# Side-chain replacements in an antibody Fv against ribosomal protein L29

The target was Enterococcus 50S ribosomal protein L29: MSYTPKQEILIRELATEKIQDLQHLLHDKRGSLSDRQRETSNRDLKDYQELLYQNRLNLYTEKR

The starting antibody Fv was: VH: EVQLVQSGAEVKKPGESLKISCKGSGYDFTSGLMGWVRQMPGKGLEWMGYIYPKNSKTRYSEKFKVQVTISADKSISTAYLQWSSLKASDTAMYYCARDNPYIISPGTLAVWGQGTLVTVSS VL: DIVMTQTPLSLSVTPGQPASISCRSSQSVLDSEGLNWLHWYLQKPGQSPQLLIYEGSNRFSGVPDRFSGSGSGTDFTLKISRVEAEDVGVYYCMQSVQVPATFGQGTKVEIK

In silico complex, binder last:
């Protein structure tokens, strides 16, 4: 069962906001992060990017 | 490292069938789209279609929809492009290419195979 | 289908000089959130195409910073700030916002 179009939009908005927060953290505050914090933040960033990819795939290329 | 390795060059006669392959490695084969692109000798690139290996859904350019079949076997991380009856006009280089799910616009064609030359002549 | 039109189709550049390639689409390649699904590729002689720029302006991994993309909606530009011998080949733009994805005709770049 796929999400509704409205739910897909909400997922995109949440993922976009989180990606922006992580990019800001990794770019503007990199020097204040431990190696573990930086690794975790990079992993989370990739996970949200993949989620947004999937969301766009569902909205624009896989829609029936 | 992400790699796409395509099957070797083919020399065929009109009317013969053919199935060429594209094996992916170094990534989750089901995580993104696998596309096929044709390049006729001396010509530009033509998008043929894609498969999403996770659910086997395919989409085709209308030009190719009747002429080829795109498929995949995710158990061996391999996509296929197949003709039931080749024509001389099918002589071309054929590329597989996958997108990168960390590039959030699907269908970007970020990683390309080396190409498979198909020559169809009497 | 979205038609992608490149200009010029051929370009001869003195090494070290800038180059600029235009790509115009017959319909907008923006999605509803303002992302441009427009990508640039280089095919060097005898090689597979390689991704240079994705989503209008982002350089792909390993691409030198002398390559830059700009534009939005229907008009896009690829710029090479200082052309080098290794930059010769055919450049293509491509949209992936609609099925079928479509390429421009290509722009052949040569060193003179």
């Amino acid at each position: 069962m796929s999400y509704t179009p409205k739910q897909e939009i909400l997922i995109r908005e949440l993922a976009t906001e989180k990606i922006q927060d992580l990019q800001h953290l990794l770019h503007d505050k990199r020097g204040s992060l431990s190696d573990r914090q930086r690794e975790t933040s990079n992993r989370d960033l990739k996970d949200y990017q993949e989620l947004l990819y999937q969301n766009r795939l569902n909205l624009y290329t896989e829609k029936r | 490292e992400v790699q796409l390795v395509q099957s070797g060059a083919e020399v065929k006669k009109p009317g013969e069938s053919l199935k060429i392959s594209c094996k992916g490695s170094g990534y989750d084969f089901t995580s993104g789209l696998m596309g096929w692109v044709r390049q006729m000798p001396g010509k530009g690139l033509e998008w043929m279609g894609y498969i999403y290996p996770k659910n086997s859904k395919t989409r085709y350019s209308e030009k190719f929809k009747v002429q080829v079949t795109i498929s995949a076997d995710k158990s061996i991380s391999t996509a296929y492009l197949q003709w039931s009856s080749l024509k001389a006009s099918d002589t071309a280089m054929y590329y597989c290419a996958r997108d990168n799910p960390y590039i959030i616009s699907p269908g970007t064609l970020a990683v390309w195979g080396q190409g498979t030359l198909v020559t169809v002549s009497s | 289908d979205i038609v992608m039109t490149q200009t010029p189709l051929s370009l001869s550049v003195t090494p070290g000089q800038p180059a600029s390639i235009s790509c115009r689409s017959s319909q907008s390649v923006l999605d509803s959130e303002g992302l441009n699904w427009l990508h640039w590729y280089l095919q060097k002689p005898g090689q597979s195409p390689q991704l240079l720029i994705y989503e209008g302006s982002n350089r792909f991994s390993g691409v030198p910073d002398r390559f830059s993309g700009s534009g939005s909606g229907t008009d896009f530009t690829l710029k090479i700030s200082r052309v080098e011998a290794e930059d010769v080949g055919v450049y293509y733009c491509m949209q992936s916002v609609q099925v079928p994805a479509t390429f421009g005709q290509g722009t052949k770049v040569e060193i003179k």

Every structure and binding outcome here was predicted by computation, and none was measured in an experiment.

## Trial 1: H:D99I

We begin with H:D99I, which sharply reduced predicted binding. (H: and L: mark the binder's heavy and light chains, target residues have no prefix, and each chain is numbered sequentially.) In CDR-H3, H:Asp99 had rested against Tyr53 and hydrogen-bonded to it. Isoleucine's side chain cannot make that bond, perhaps explaining why no reliable complex emerged.

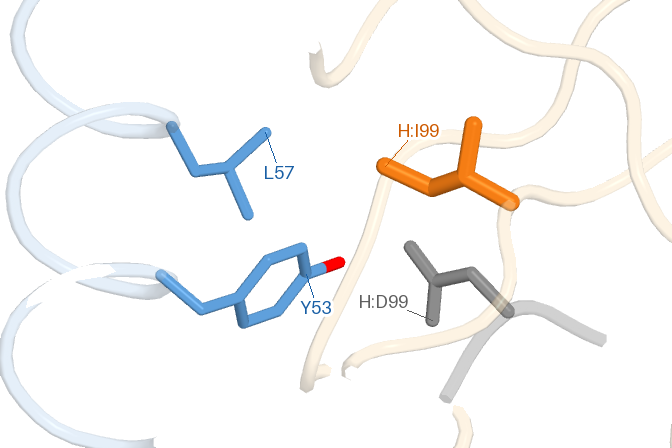
H:D99I beside Tyr53 and Leu57, with the old side chain gray, the new one orange and target residues blue. These views use one predicted model apiece and draw its polar contacts as dashes; the description keeps to bonds found in a majority of the models.

## Trial 2: H:L33Q/H:P101E/H:I104W

Together, H:L33Q/H:P101E/H:I104W were predicted to be strongly deleterious. H:Leu33 had touched Leu57, H:Pro101 had met Tyr53, and H:Ile104 had covered Gln49, Leu52 and Arg56. With polarity or bulk added at these nonpolar positions, the binder could not be placed confidently, and no one replacement could be blamed.

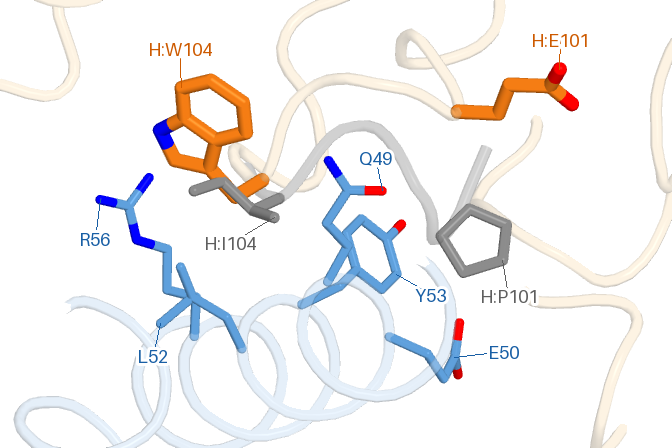
H:I104W and H:P101E with Gln49, Glu50, Leu52, Tyr53 and Arg56.

## Trial 3: H:Y50H

With H:Y50H, computed binding went up, and this variant became the parent, the design on which further replacements were made. Both rings only grazed Thr61 from CDR-H2. Nearby, H:Asn55 gained a hydrogen bond to Glu62, so the benefit may have been indirect.

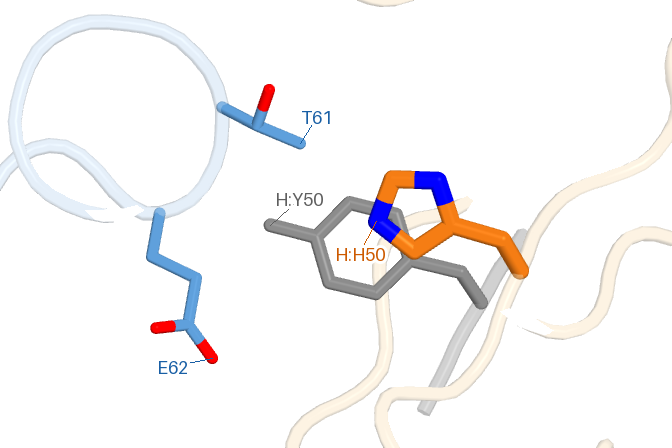
H:Y50H near Thr61 and Glu62.

## Trial 4: H:G32L/H:H50Y/L:V97L

The combination H:G32L/H:H50Y/L:V97L improved the modelled interface and became the parent. In CDR-H1, H:Leu32 settled against Tyr53, which glycine had hardly reached. The restored H:Tyr50 lay against Tyr60 and Thr61, and L:Leu97 brushed Tyr60, while the Glu62 bond disappeared. Better coverage of the target's tyrosines plausibly helped, though no replacement was tested alone.

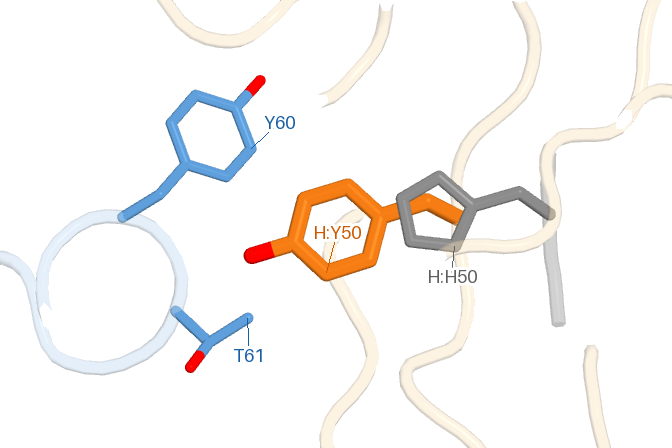
H:H50Y with Tyr60 and Thr61.

## Trial 5: H:L33F

After H:L33F, computed binding fell steeply. H:Leu33 had nestled against Leu57 and Tyr60 while its backbone hydrogen-bonded to Tyr53. Phenylalanine gave no dependable binding geometry. It is also hydrophobic, so its larger, rigid shape was the likely problem.

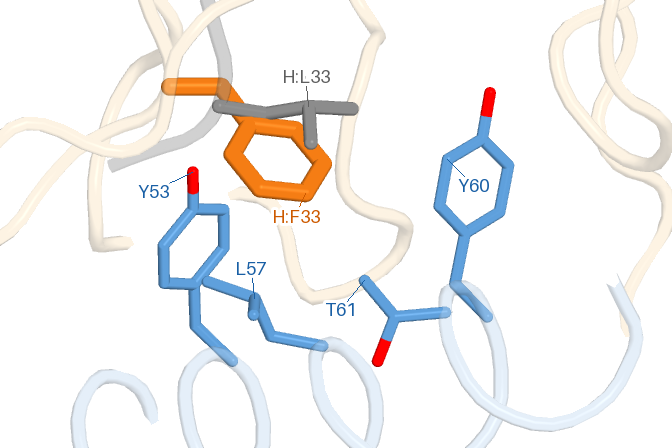
H:L33F among Tyr53, Leu57, Tyr60 and Thr61.

## Trial 6: H:L32Y/L:D31E/L:L97W

Next came H:L32Y/L:D31E/L:L97W, and predicted binding was greatly reduced. H:Tyr32 added a hydrogen bond to Glu50, L:Glu31 paired with Arg12 as well as Arg56, and L:Trp97 stayed marginal at Tyr60. However, L:Glu33 lost its salt bridge to Arg56, and L:Ser96 its backbone bond to Tyr60. These trades did not clearly explain so large a drop.

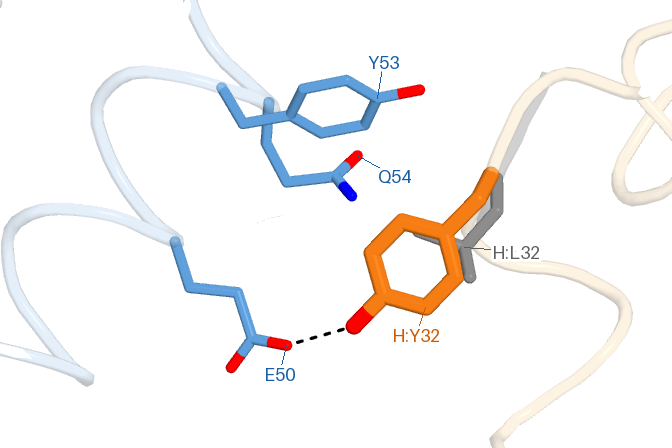
H:L32Y beside Glu50, Tyr53 and Gln54.

## Trial 7: H:Y102W

The replacement H:Y102W was predicted to be deleterious. In CDR-H3, H:Tyr102 had lain across Lys46, Gln49 and Glu50. Tryptophan kept the first two but let go of Glu50, suggesting that the larger ring fitted this stretch of helix less well.

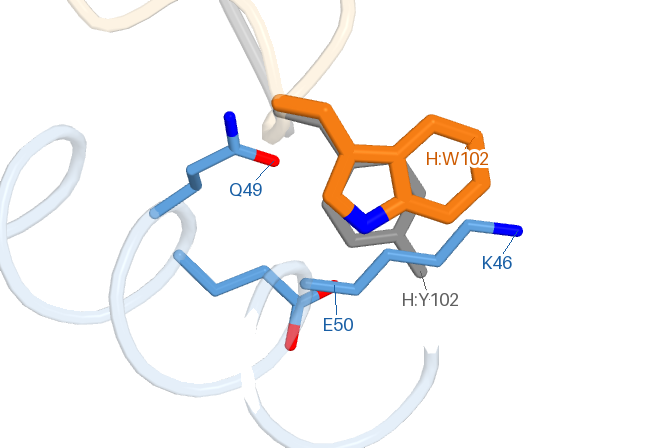
H:Y102W with Lys46, Gln49 and Glu50.

## Trial 8: H:I104N

With H:I104N, the modelled interface deteriorated badly. Asparagine retained isoleucine's contacts with Leu52 and Arg56 but lost Gln49. The short amide apparently gave up hydrophobic surface without earning a hydrogen bond in return.

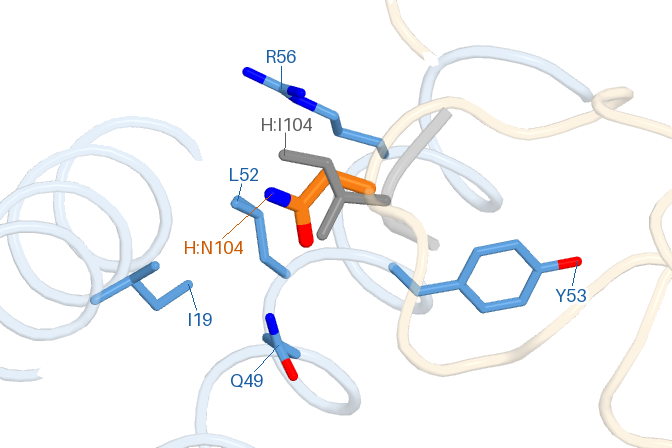
H:I104N among Ile19, Gln49, Leu52, Tyr53 and Arg56.

## Trial 9: H:I104Q

At the same position, H:I104Q improved predicted binding and was carried into the parent. Glutamine also kept Leu52 and Arg56 and lost Gln49, but it hydrogen-bonded to Arg56. Compare the two amides: one extra methylene probably supplied the reach that asparagine lacked.

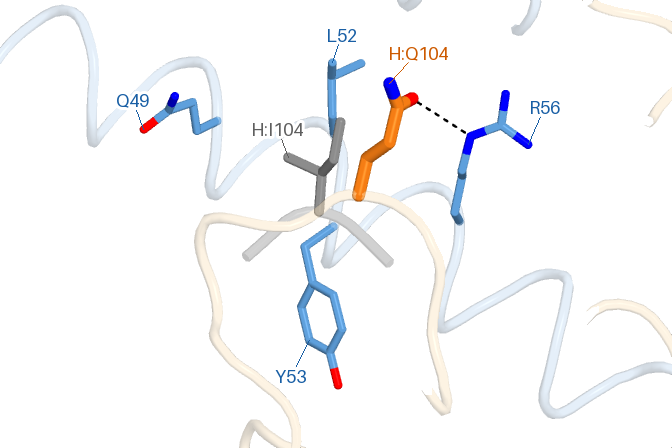
H:I104Q among Gln49, Leu52, Tyr53 and Arg56.

## Trial 10: H:L32H

Back in CDR-H1, H:L32H sent computed binding far down. Leucine had sat against Tyr53, whereas histidine only skimmed it. A flat, more polar ring seemed a poor substitute for leucine's branched hydrocarbon there.

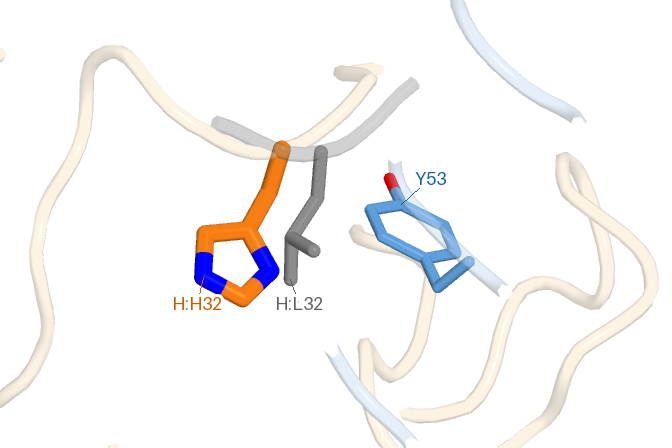
H:L32H beside Tyr53.

## Trial 11: L:E33M

In CDR-L1, L:E33M was predicted to be highly deleterious. Glutamate had formed salt bridges with Arg12 and Arg56, and methionine scarcely met either. Since methionine is also long and flexible, the missing negative charge was the likely cause.

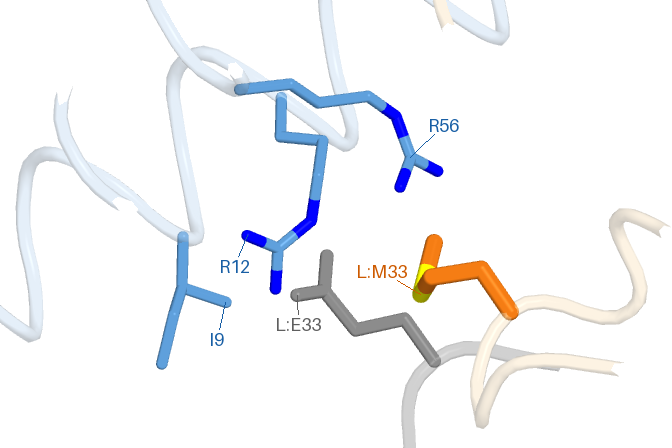
L:E33M near Ile9, Arg12 and Arg56.

## Trial 12: H:S31Y/H:Y52F/H:I103Y

Under H:S31Y/H:Y52F/H:I103Y, predicted binding was reduced. H:Tyr31 kept the backbone bond to Gln54 and added packing there, H:Phe52 still met Leu57 and Thr61, and H:Tyr103 remained at the fringe of Tyr53. The contacts left this decline unexplained.

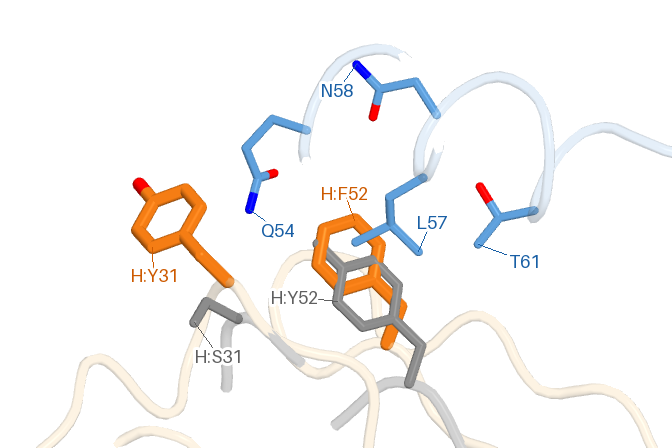
H:Y52F and H:S31Y with Gln54, Leu57, Asn58 and Thr61.

## Trial 13: H:L32G/H:N100D/H:Q104V

The set H:L32G/H:N100D/H:Q104V made the modelled interface deteriorate severely. H:Gly32 largely withdrew from Tyr53, and H:Asp100 lost asparagine's faint contact with it. H:Val104 reached Gln49 and bonded to Arg56 through the backbone, but no longer packed against that arginine. Uncovering Tyr53 may have contributed, as in trial 10, though the effects could not be separated.

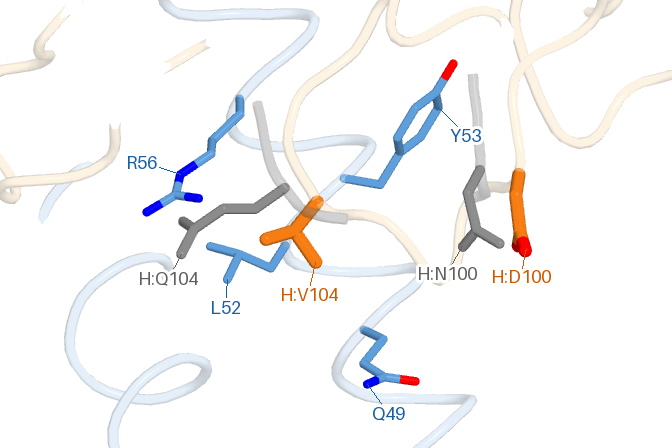
H:Q104V and H:N100D with Gln49, Leu52, Tyr53 and Arg56.

## Trial 14: H:Y102D

With H:Y102D, computed binding dropped sharply. Where tyrosine had spanned Lys46, Gln49 and Glu50, aspartate merely grazed Gln49, and the binder shifted on the target. Losing the ring's broad surface probably mattered, and Glu50 may have repelled the new charge.

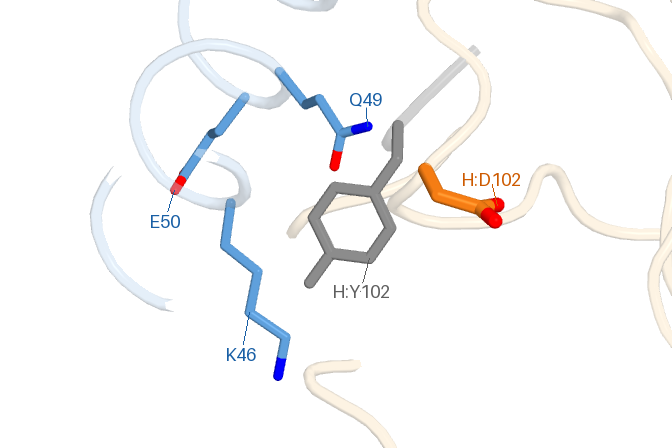
H:Y102D near Lys46, Gln49 and Glu50.

## Trial 15: L:L35Q

The CDR-L1 replacement L:L35Q greatly reduced predicted binding. Both side chains made only glancing contact with Arg56, yet H:Gln104 lost its hydrogen bond and packing there. Leucine may therefore have helped hold that pair in position.

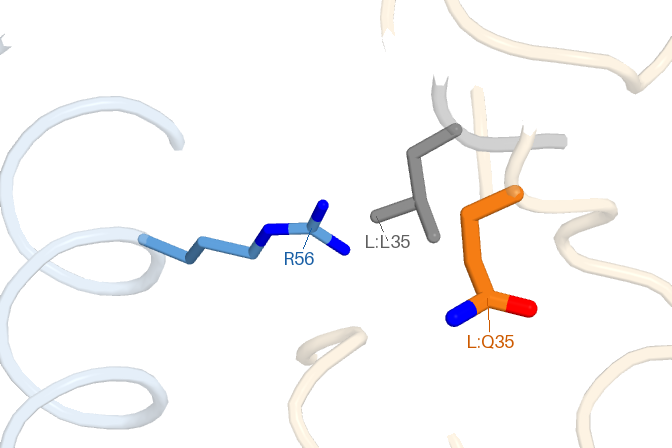
L:L35Q beside Arg56.

## Trial 16: L:L35D

An acid at that site, L:L35D, lowered computed binding, though less severely. Aspartate formed a salt bridge with Arg56, but the H:Gln104 hydrogen bond again disappeared. The charge pair perhaps repaid part of the cost of removing leucine.

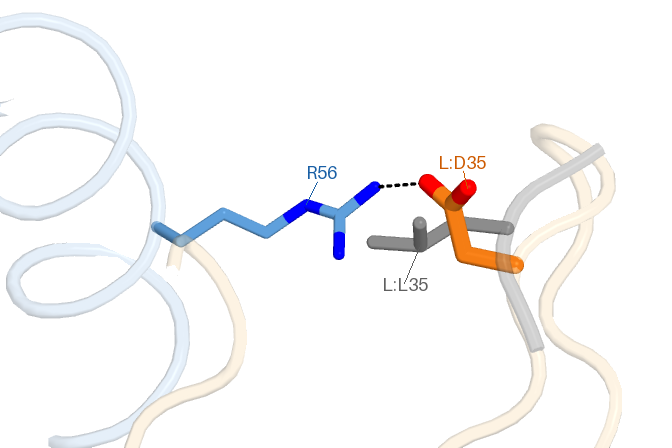
L:L35D beside Arg56.

## Trial 17: H:P101I/H:Y102F/L:S96V

Taken together, H:P101I/H:Y102F/L:S96V were predicted to be deleterious. H:Ile101 pressed closer to Glu50 and Tyr53 than proline had, H:Phe102 kept tyrosine's partners, and L:Val96 gained a backbone bond to Tyr60. H:Ser31 lost its backbone bond to Gln54, but the contacts offered no clear cause.

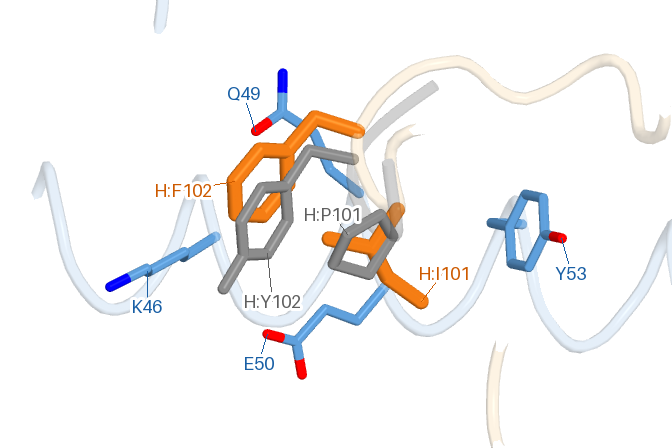
H:Y102F and H:P101I with Lys46, Gln49, Glu50 and Tyr53.

## Trial 18: H:L32V/H:I103D/L:W37Y

With H:L32V/H:I103D/L:W37Y, predicted binding was much reduced. H:Val32 hardly reached Tyr53, and H:Asp103 remained peripheral. The framework residue L:Trp37 had covered Arg56 and Tyr60, which tyrosine only brushed, and H:Gln104 lost its hold on Arg56. The smaller side chains plausibly left gaps, although none was isolated.

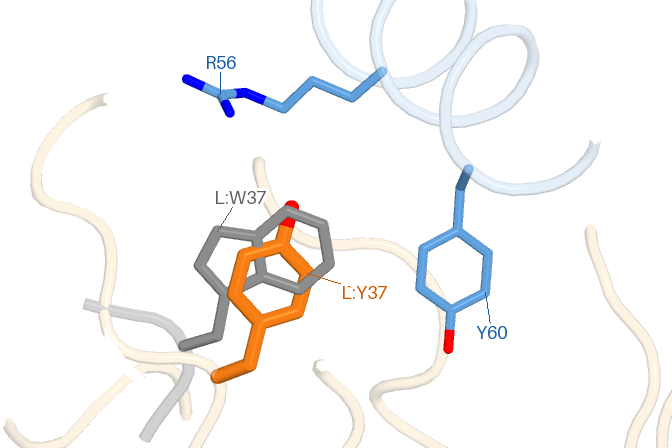
L:W37Y with Arg56 and Tyr60.

## The resulting design: H:G32L/H:I104Q/L:V97L

The variant from trial 9 ranked highest in the series, with predicted binding far above the start and a modelled interface of moderate confidence.

Its sequence was: VH: EVQLVQSGAEVKKPGESLKISCKGSGYDFTSLLMGWVRQMPGKGLEWMGYIYPKNSKTRYSEKFKVQVTISADKSISTAYLQWSSLKASDTAMYYCARDNPYIQSPGTLAVWGQGTLVTVSS VL: DIVMTQTPLSLSVTPGQPASISCRSSQSVLDSEGLNWLHWYLQKPGQSPQLLIYEGSNRFSGVPDRFSGSGSGTDFTLKISRVEAEDVGVYYCMQSLQVPATFGQGTKVEIK

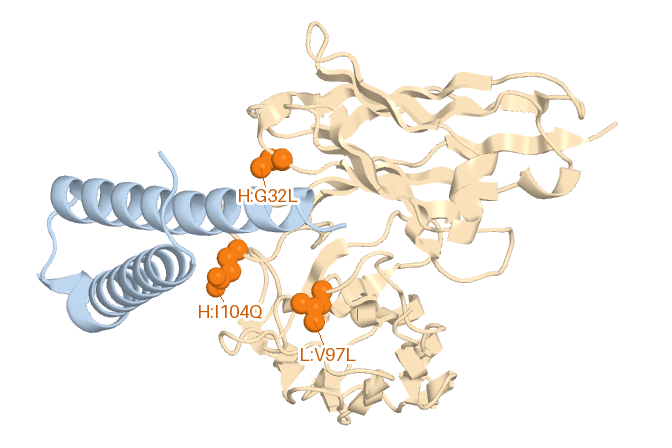
The whole complex, with the target pale blue, the binder pale orange and the H:G32L/H:I104Q/L:V97L side chains as orange spheres.

## What this target wanted from a binder

The predictions favored close, mostly nonpolar coverage of the helical face bearing Tyr53, Leu57, Tyr60 and Thr61. H:Leu32, H:Leu33 and H:Pro106 supplied aliphatic surface, while H:Tyr50, H:Tyr52 and L:Trp37 supplied rings. H:Asp99 gave Tyr53 a hydrogen-bonding partner, and H:Tyr102 extended the coverage over Lys46, Gln49 and Glu50.

Around Arg56, they favored the acids L:Asp31 and L:Glu33, the latter also reaching Arg12, together with a sufficiently long amide at H:Gln104 and a nonpolar neighbor at L:Leu35.

They disfavored hydrophobic substitutes for H:Asp99 or L:Glu33, histidine for H:Leu32, larger side chains for H:Leu33 or H:Tyr102, short polar ones for H:Tyr102 or H:Gln104, and polar ones for L:Leu35. An added salt bridge or hydrogen bond did not by itself ensure better predicted binding, so each is best weighed against the contacts it displaces.